Engineer: The residue that stands out at this site is the target's Ile81, a greasy helix residue that the binder covers from several sides. The target is a DUF4833 domain-containing protein from Sphingobacterium; the binder is a 64-residue minibinder.
Target sequence: MKKLIFFVVITLTSLNIQAQDGYPKPTAKDILFYIQHNRGKNTFIYQPNYTSNLRLNDKEPIKISRQLFDQNGEIKPLTGIQRRYAYGIKTEKLSDNHYEITLVSYPSQKLYLKFDTQNKPFVETTIAGKYIRINNLFIYLKEGSTGINIEAEYILFYGTDKSGKHIYSKLIL
Starting binder sequence: MSNKEKLKKLLEQLMTAFDLPVPFNDDIDTIIEDIEADIKEDYVEEKDKEIAKQVVKELKKLKQ

Computed backbone of the complex, before any changes:
């Protein structure tokens, strides 16, 4: 009985190492990264959009969905408003398996979709000169800002450095 | 409540329902078209449809 409790505590601690405390972990497969914010518990999931032979669609290399917390984690497509104003992306192919990505909501921060040495896609960026291989973003909306005055204070980028060490970086907005 | 205050409250509710971390940054006609398209395509969750329809109604009043 006591040995079983000890094992469970270790496992739970490992599962939460890269998640914002109190937020659900997405259940979809092959996630490039996901986005959450402090005004809700939904998760916006970014996945590779393969055509065939593990090749990405060059015009739309990333597909985006939302996982709805209040609907038992049901996964649905983005709305048109969410895609146009918040969670959609612009994509530019730079070369084979290499794309520049920008979020429509924060277009000054460039992200880069690449493939690693095991031929797995990942997204990376640099925040204030610091490299990060992205796992997830957390958007912190300024307390008291609402509606047309809604304002993000910063974005936390969670991920790993080039050695695989878990890090985070704050993008001040 | 004035029409501007009603619209502001409705927009706050709609933005919450859509998880929008930024304000709308387009003209009124484009915003109306985007909301109507989401309702027509059944992308809006049922619990939020009435708010979305009311936002469209109030935005259309600003054009009159």
What does the starting interface look like?

Analyst: In the model, the binder's Phe18, Leu20, Phe24 and Ile35 all pack on the target's Ile81. Around them, the binder's Asp19 bonds to the target's His37 and Asn42, Asp34 pairs with Arg84, and Glu45 pairs with Arg66 and Lys76. The structures and the direction of every binding change are computer predictions, and no experiment has confirmed them. A variant becomes the new parent only if it is predicted to bind better; otherwise the parent stays.

Engineer: Take Phe24→Ser, in the loop after the binder's helix 1. True or false: compared with the parent, it changes binding very little?

Analyst: False; binding is predicted to deteriorate, by a large margin. The parent's Phe24 packs on the target's Ile81 and Tyr85. The variant has no reliable modelled pose, so Ser24's contacts are unknown. Probably serine is too small and polar to replace the aromatic ring.

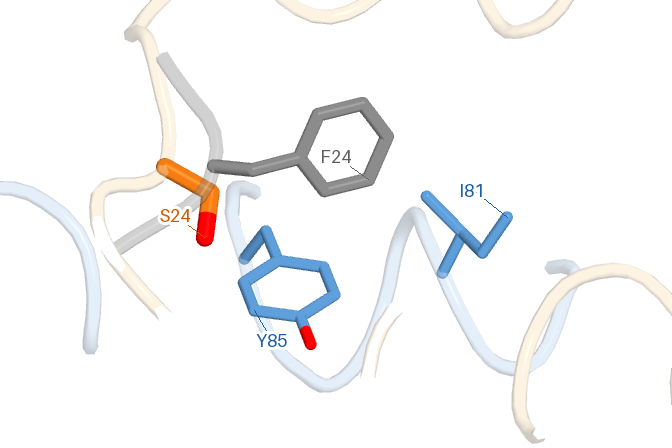
Binder Phe24→Ser beside target Ile81 and Tyr85 (old side chain gray, new one orange, target residues blue). Throughout, dashed lines are the polar contacts of just the one model drawn; the text counts only contacts that most of the models share.

Engineer: Next, Leu20→Lys in the same loop with Asp38→Pro in helix 2. Would you expect the pair to loosen the binder's hold?

Analyst: Yes, the predicted hold loosens badly. In the parent, Leu20 packs on the target's Ile81 and Gln82, while Asp38's side chain bonds to Thr79 and to the backbone of Gly80 and Ile81. Proline cannot make those side-chain bonds, and lysine brings charge to a greasy spot. Either could be responsible; the variant's own pose is uncertain.

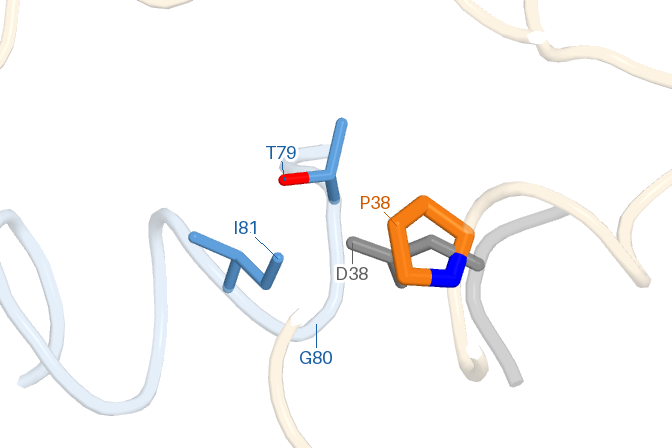
Binder Asp38→Pro, laid onto the earlier design's pose, beside target Thr79, Gly80 and Ile81.

Engineer: Say we engineer Asp19→Gly, in the loop, and Thr30→Glu, in helix 2. Gain, loss, or no real change?

Analyst: A large predicted loss. The parent's Asp19 bonds to the target's His37 and Asn42 and also packs on Phe44, while its backbone bonds to Tyr87. Thr30 only grazes Arg84 and Tyr85. Glycine has no side chain to make Asp19's contacts, a plausible cause, but the pair is not separated and the new contacts can't be read with confidence.

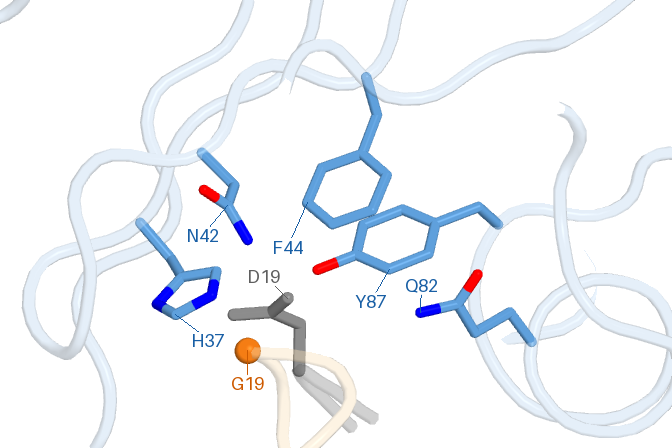
Binder Asp19→Gly beside target His37, Asn42, Phe44, Gln82 and Tyr87.

Engineer: Now Phe18→Val, at the end of helix 1, with Asp19→Glu. True or false: binding barely changes?

Analyst: False; it is predicted to deteriorate greatly. Glu19 keeps all of Asp19's contacts. Val18 keeps its backbone bond to the target's Gln82 but packs on Gln82 instead of Ile81. Elsewhere, Asp38 loses its bond to Thr79, and Tyr43 loses its backbone bond to Arg66. Valine's smaller, non-aromatic side chain may be part of the reason.

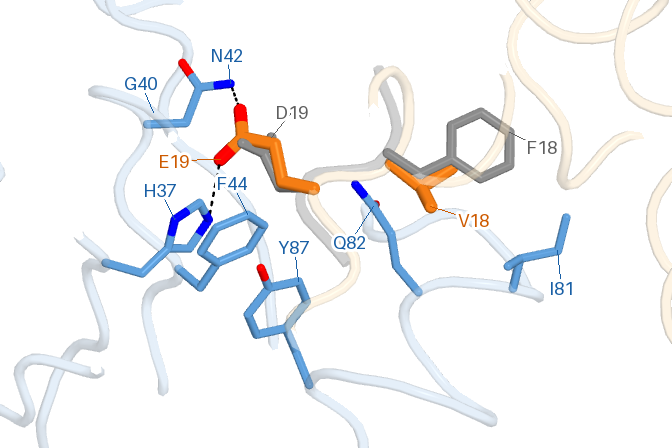
Binder Asp19→Glu and Phe18→Val beside target His37, Asn42, Phe44, Ile81, Gln82 and Tyr87.

Engineer: Would you expect Leu20→Val, Val22→Ala and Asp38→Asn together to loosen the hold?

Analyst: Yes, severely, according to the prediction. Besides the Leu20 and Asp38 contacts already described, the parent's Val22, also in the loop, packs on the target's Ser105 and Tyr106. The variant's placement is too uncertain to show what replaces them. Two side chains shrink and one loses its charge, so any of the three may contribute.

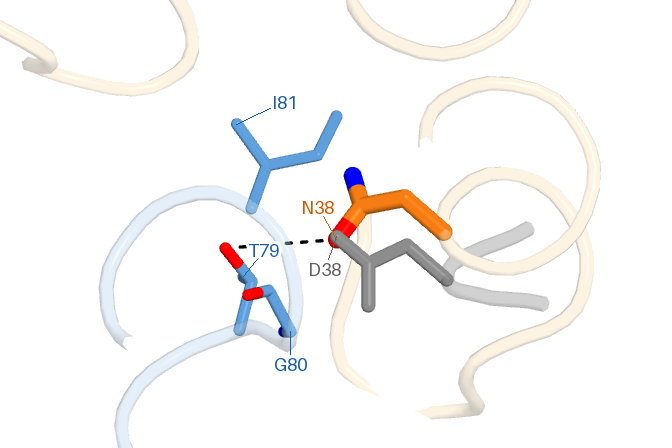
Binder Asp38→Asn beside target Thr79, Gly80 and Ile81.

Engineer: Say we engineer Phe18→Tyr alone. Gain, loss, or no real change?

Analyst: A predicted gain, clear but not large. Tyr18 keeps the packing on the target's Ile81 and the backbone bond to Gln82, and adds packing on Thr79 and Gln82. In exchange, Leu20 loses Gln82 and Glu45 loses its packing on Lys76. Tyrosine keeps the ring and adds a polar hydroxyl, which probably suits this mixed patch. This variant becomes the parent.

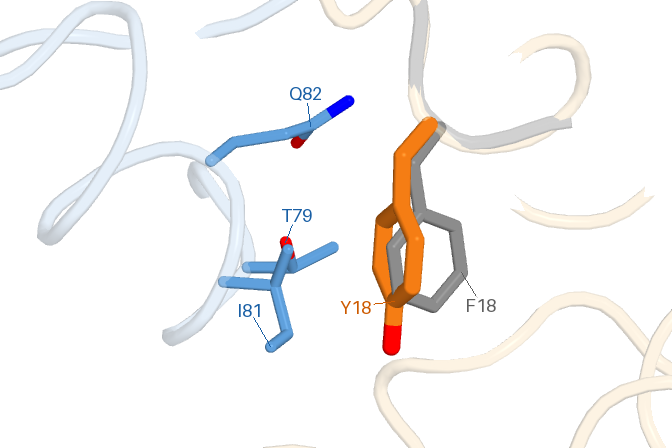
Binder Phe18→Tyr beside target Thr79, Ile81 and Gln82.

Engineer: On that parent, Glu12→Tyr in helix 1, Leu20→Arg, and Ile35→Asp in helix 2. True or false: little changes?

Analyst: False; a large deterioration is predicted. The parent's Glu12 bonds to the target's Thr146 and packs on Gly147, while Leu20 and Ile35 pack on Ile81. No trustworthy pose shows the replacements. Putting charge at two positions that face Ile81 is a likely problem, though the three substitutions can't be told apart.

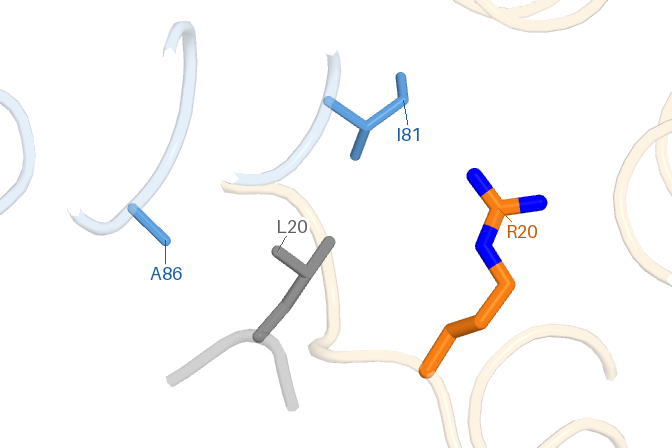
Binder Leu20→Arg, laid onto the earlier design's pose, beside target Ile81 and Ala86.

Engineer: Would you expect Tyr18→Asp with Asp34→Glu, in helix 2, to loosen the binder?

Analyst: Yes, the prediction is a much looser hold. The parent's Tyr18 packs on the target's Thr79, Ile81 and Gln82; Asp34 forms a salt bridge with Arg84 and a bond to Tyr85. Where the new side chains settle is unclear. Aspartate lacks tyrosine's ring, which may matter, but the glutamate can't be cleared of blame.

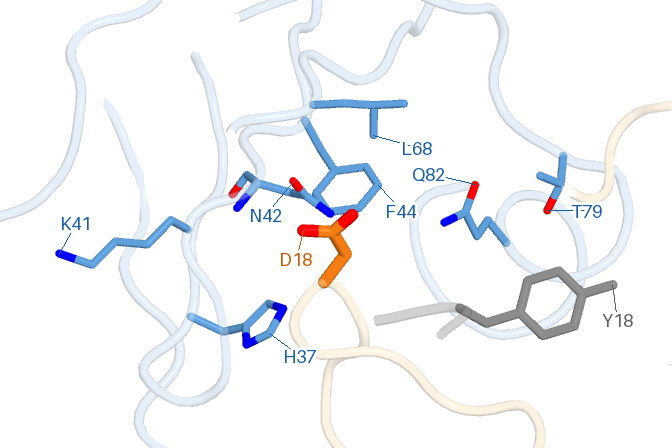
Binder Tyr18→Asp, laid onto the earlier design's pose, beside target Thr79, Gln82, His37 and Asn42.

Engineer: Say we engineer Met15→Leu, in helix 1, and Tyr18→Phe. Gain, loss, or no real change?

Analyst: Loss, and a large one by prediction. Leu15 still packs on the target's Gly147. Phe18 keeps Thr79, Ile81 and the backbone bond to Gln82, but loses its packing on Gln82. Asp19 also loses packing on His37 and Tyr87, while the binder's Leu20, Pro21 and Pro23 each gain a contact. Losing the tyrosine hydroxyl may hurt, but these contacts don't explain so large a drop.

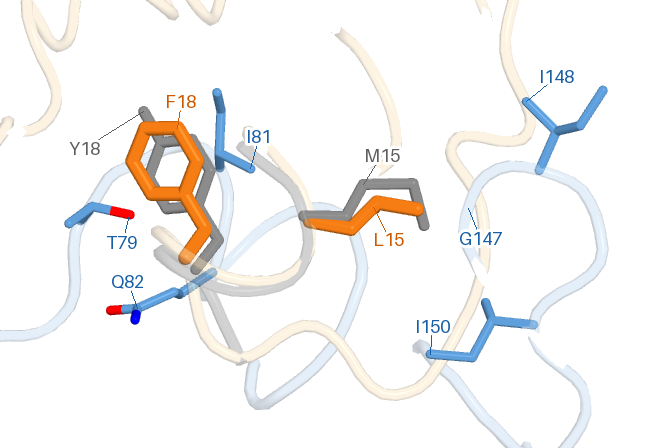
Binder Tyr18→Phe and Met15→Leu beside target Thr79, Ile81, Gln82, Gly147 and Ile150.

Engineer: Ile31→Leu, in helix 2. True or false: it makes very little difference?

Analyst: False; binding is predicted to deteriorate, though less drastically. Ile31 grazes the target's Tyr85, and Leu31 grazes both Tyr85 and Ile81. Asp19 loses packing on Tyr87, yet Asp26 gains a bond to Tyr85 and two other loop residues gain packing. The contacts don't explain this result.

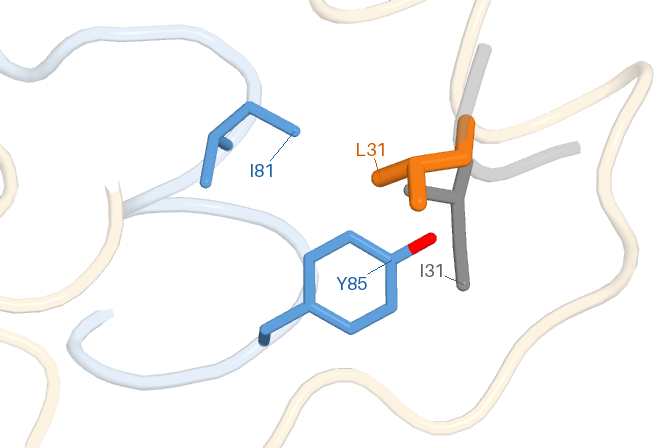
Binder Ile31→Leu beside target Ile81 and Tyr85.

Engineer: Would you expect Tyr18→Leu, Leu20→Gln and Pro21→Arg to loosen the hold?

Analyst: Yes, by a wide predicted margin. The parent's Pro21, in the loop, packs on the target's Ala86, Tyr87 and Ile139, next to the Tyr18 and Leu20 contacts. The variant's pose is unreliable. Two greasy loop residues turn polar or charged and position 18 loses its ring; any of these could be the cause.

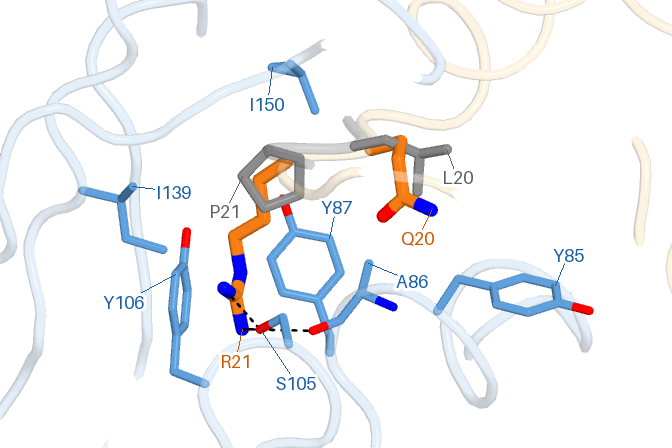
Binder Pro21→Arg and Leu20→Gln beside target Ala86, Tyr87, Ile139 and Tyr85.

Engineer: Say we engineer Asn25→Tyr, in the loop. Gain, loss, or no real change?

Analyst: A predicted loss, of moderate size. Tyr25 only brushes the target's Tyr85, just as Asn25 does. Elsewhere, Asp19 swaps its side-chain bond to His37 for a backbone one and loses packing on Tyr87, and Glu12 loses Thr146. Perhaps the bulky ring disturbs its neighbours without earning a firm contact itself.

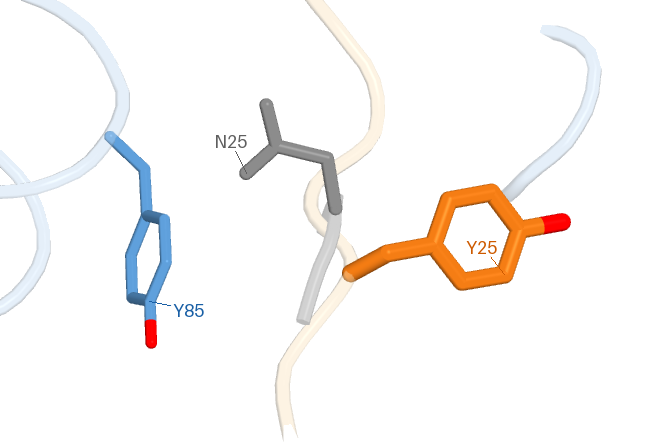
Binder Asn25→Tyr beside target Tyr85.

Engineer: Asn25→Val with Tyr43→Ile, in the loop after helix 2. True or false: binding hardly moves?

Analyst: False; it is predicted to get worse, again moderately. Val25 has no lasting contact with the target. Ile43 keeps Tyr43's backbone bond to Arg66 and packing on Thr79. Phe24, however, loses its packing on Ile81, a plausible part of the cost, though neither substitution can be singled out.

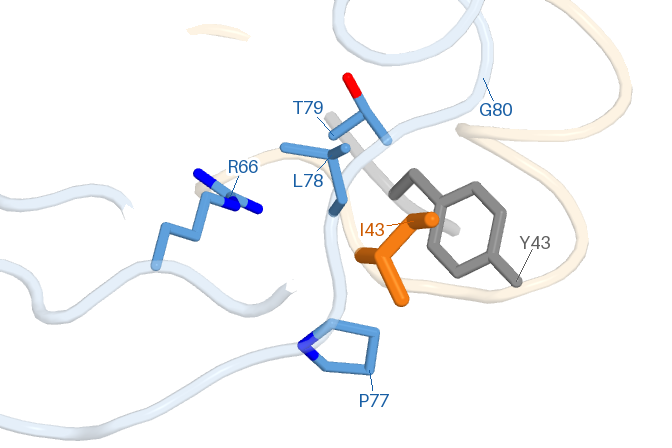
Binder Tyr43→Ile beside target Arg66, Pro77 and Thr79.

Engineer: Would you expect Asn25→Gly, Thr30→Glu and Glu45→His, the last in the loop after helix 2, to loosen the hold?

Analyst: No, the prediction is a clearly tighter one. Glu30 forms a salt bridge with the target's Arg84 and a bond to Tyr85, where Thr30 only grazed Tyr85. Gly25 still just touches Tyr85. His45 gives up salt bridges with Arg66 and Lys76 and packs on Gln71. Glu30's charge opposite Arg84 is a likely help, but the three arrive together. All three join Tyr18 in the new parent.

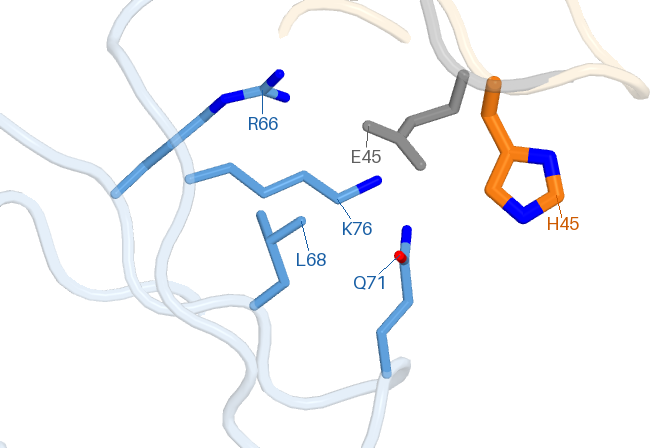
Binder Glu45→His beside target Arg66, Gln71 and Lys76.

Engineer: Say we engineer Glu12→Gln and Asp19→Tyr. Gain, loss, or no real change?

Analyst: A large predicted loss. Gln12 keeps the packing on the target's Gly147. Tyr19 packs on His37, Gly40, Asn42 and Phe44 and keeps the backbone bond to Tyr87, but the bonds to His37 and Asn42 disappear. Tyrosine is bulkier than aspartate and uncharged, so it probably fits poorly here, though Gln12 came along with it.

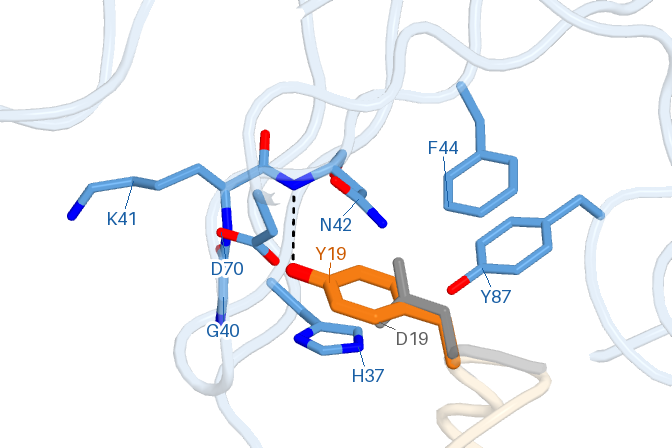
Binder Asp19→Tyr beside target His37, Gly40, Asn42, Phe44 and Tyr87.

Engineer: Asp34→Leu with Tyr43→Leu. True or false: little change?

Analyst: False; binding is predicted to improve, by a clear step. Leu34 packs on the target's Gly80, Ile81 and Arg84 as Asp34 did, but without the salt bridge to Arg84. Leu43 keeps the backbone bond to Arg66 and the packing on Pro77 and Thr79. A greasy side chain beside Ile81 may outweigh the lost charge, but the pair is not separated. Both leucines go into the new parent.

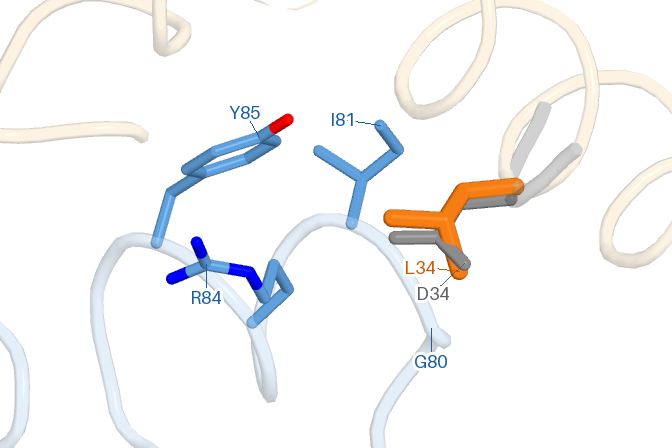
Binder Asp34→Leu beside target Gly80, Ile81 and Arg84.

Engineer: Would you expect Leu11→Arg, in helix 1, Met15→Val and Asp19→Gly to loosen it?

Analyst: Yes, considerably, by prediction. Arg11 gains packing on the target's Ile148, and Val15 keeps Gly147 and Ile150. Gly19 keeps only backbone bonds to His37 and Tyr87, losing the side-chain bond to Asn42 and the packing on Asn42 and Phe44. That loss is the likeliest reason, though not an isolated one.

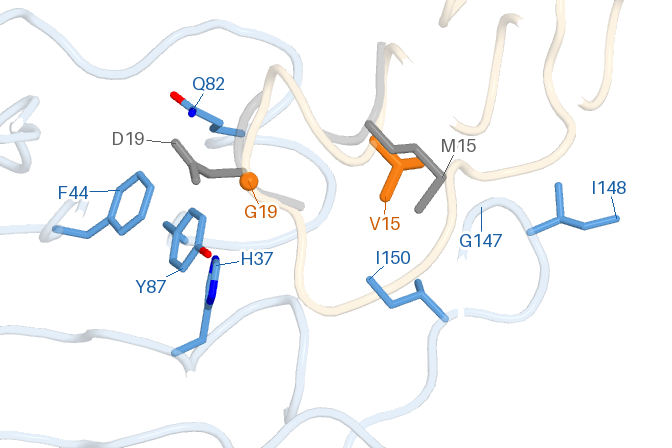
Binder Asp19→Gly and Met15→Val beside target His37, Phe44, Tyr87, Gly147 and Ile150.

Engineer: Say we engineer Phe24→Ser again, on the current parent. Gain, loss, or no real change?

Analyst: Loss, and the model again makes it large. This time the pose is readable: Ser24 still packs on the target's Tyr85 but no longer on Ile81. Met15 also loses Gly147, and Val22 loses Ser105. As the only substitution, it points to the missing aromatic bulk.

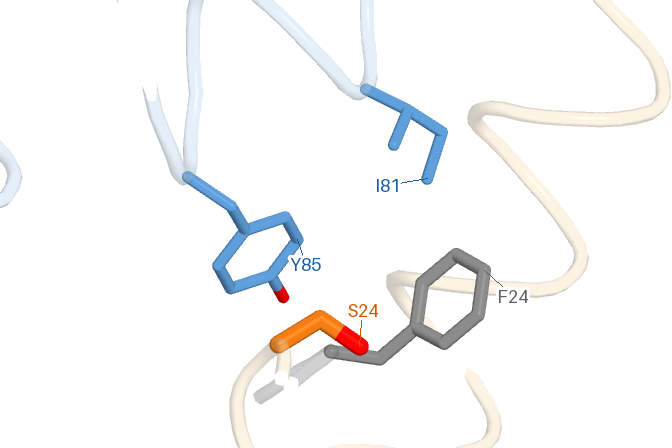
Binder Phe24→Ser, on the later parent, beside target Ile81 and Tyr85.

Engineer: And Glu12→Gly alone. True or false: it changes binding very little?

Analyst: True; the predicted binding is about the same. Gly12 only skims the target's Gly147 and Ile148, where Glu12 packed on Gly147. The binder's Lys8, Leu11 and Met15 pick up packing on Ile148, while Pro23 gives up Ile148 and Ile150. Those shifts may cancel out. Glu12 stays.

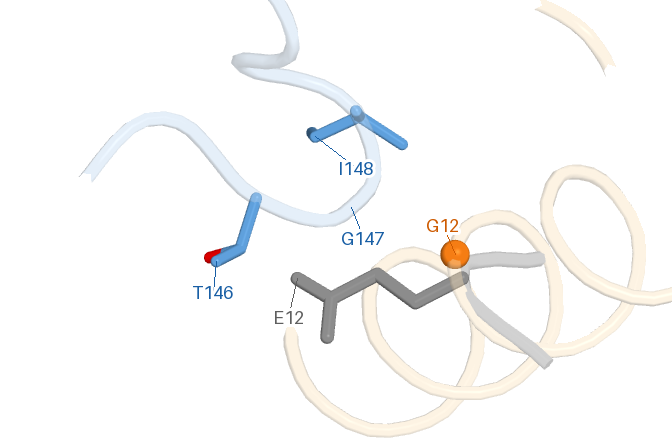
Binder Glu12→Gly beside target Thr146, Gly147 and Ile148.

Engineer: Which design is best overall?

Analyst: The parent that gained Leu34 and Leu43. It also carries Tyr18, Gly25, Glu30 and His45, and is predicted to bind far better than the start.
Final binder sequence: MSNKEKLKKLLEQLMTAYDLPVPFGDDIDEIIELIEADIKEDLVHEKDKEIAKQVVKELKKLKQ

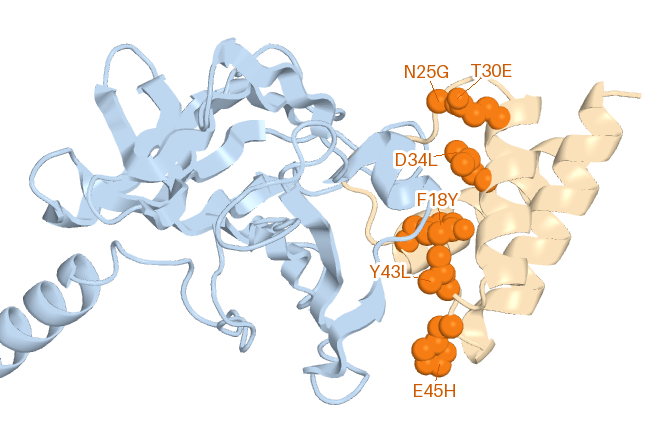
The whole final complex, target pale blue and binder pale orange, with side chains that differ from the start as orange spheres.

Engineer: So what does this target want from a binder?

Analyst: The predictions favor a greasy, partly aromatic cover over the target's Ile81, framed by a few well-placed polar contacts. Phe24 is the firmest lesson: serine alone costs heavily in two different parents. At position 18, tyrosine beats phenylalanine when tested alone, and valine, leucine and aspartate appear only in losing combinations. Leu20 and Pro21 are best kept greasy, since polar or charged replacements there always came with large losses, though never alone.

Asp19 looks valuable for its reach to His37 and Asn42. Glycine and tyrosine fail there in company, and so does glutamate, even with its contacts intact. Asp38, which bonds to the backbone of Gly80 and Ile81, is also best left alone, again on combined evidence.

Near Arg84, a glutamate at position 30 and a leucine at 34 both belong to improved combinations, so one acid there with a greasy neighbour seems enough. Position 43 accepts leucine, and position 45 tolerates losing its salt bridges, at least alongside other changes. Position 12 tolerates glycine. At 25, avoid tyrosine; glycine sits in a winning set. What to avoid above all is charge facing Ile81, or shrinking the aromatic residues that cover it.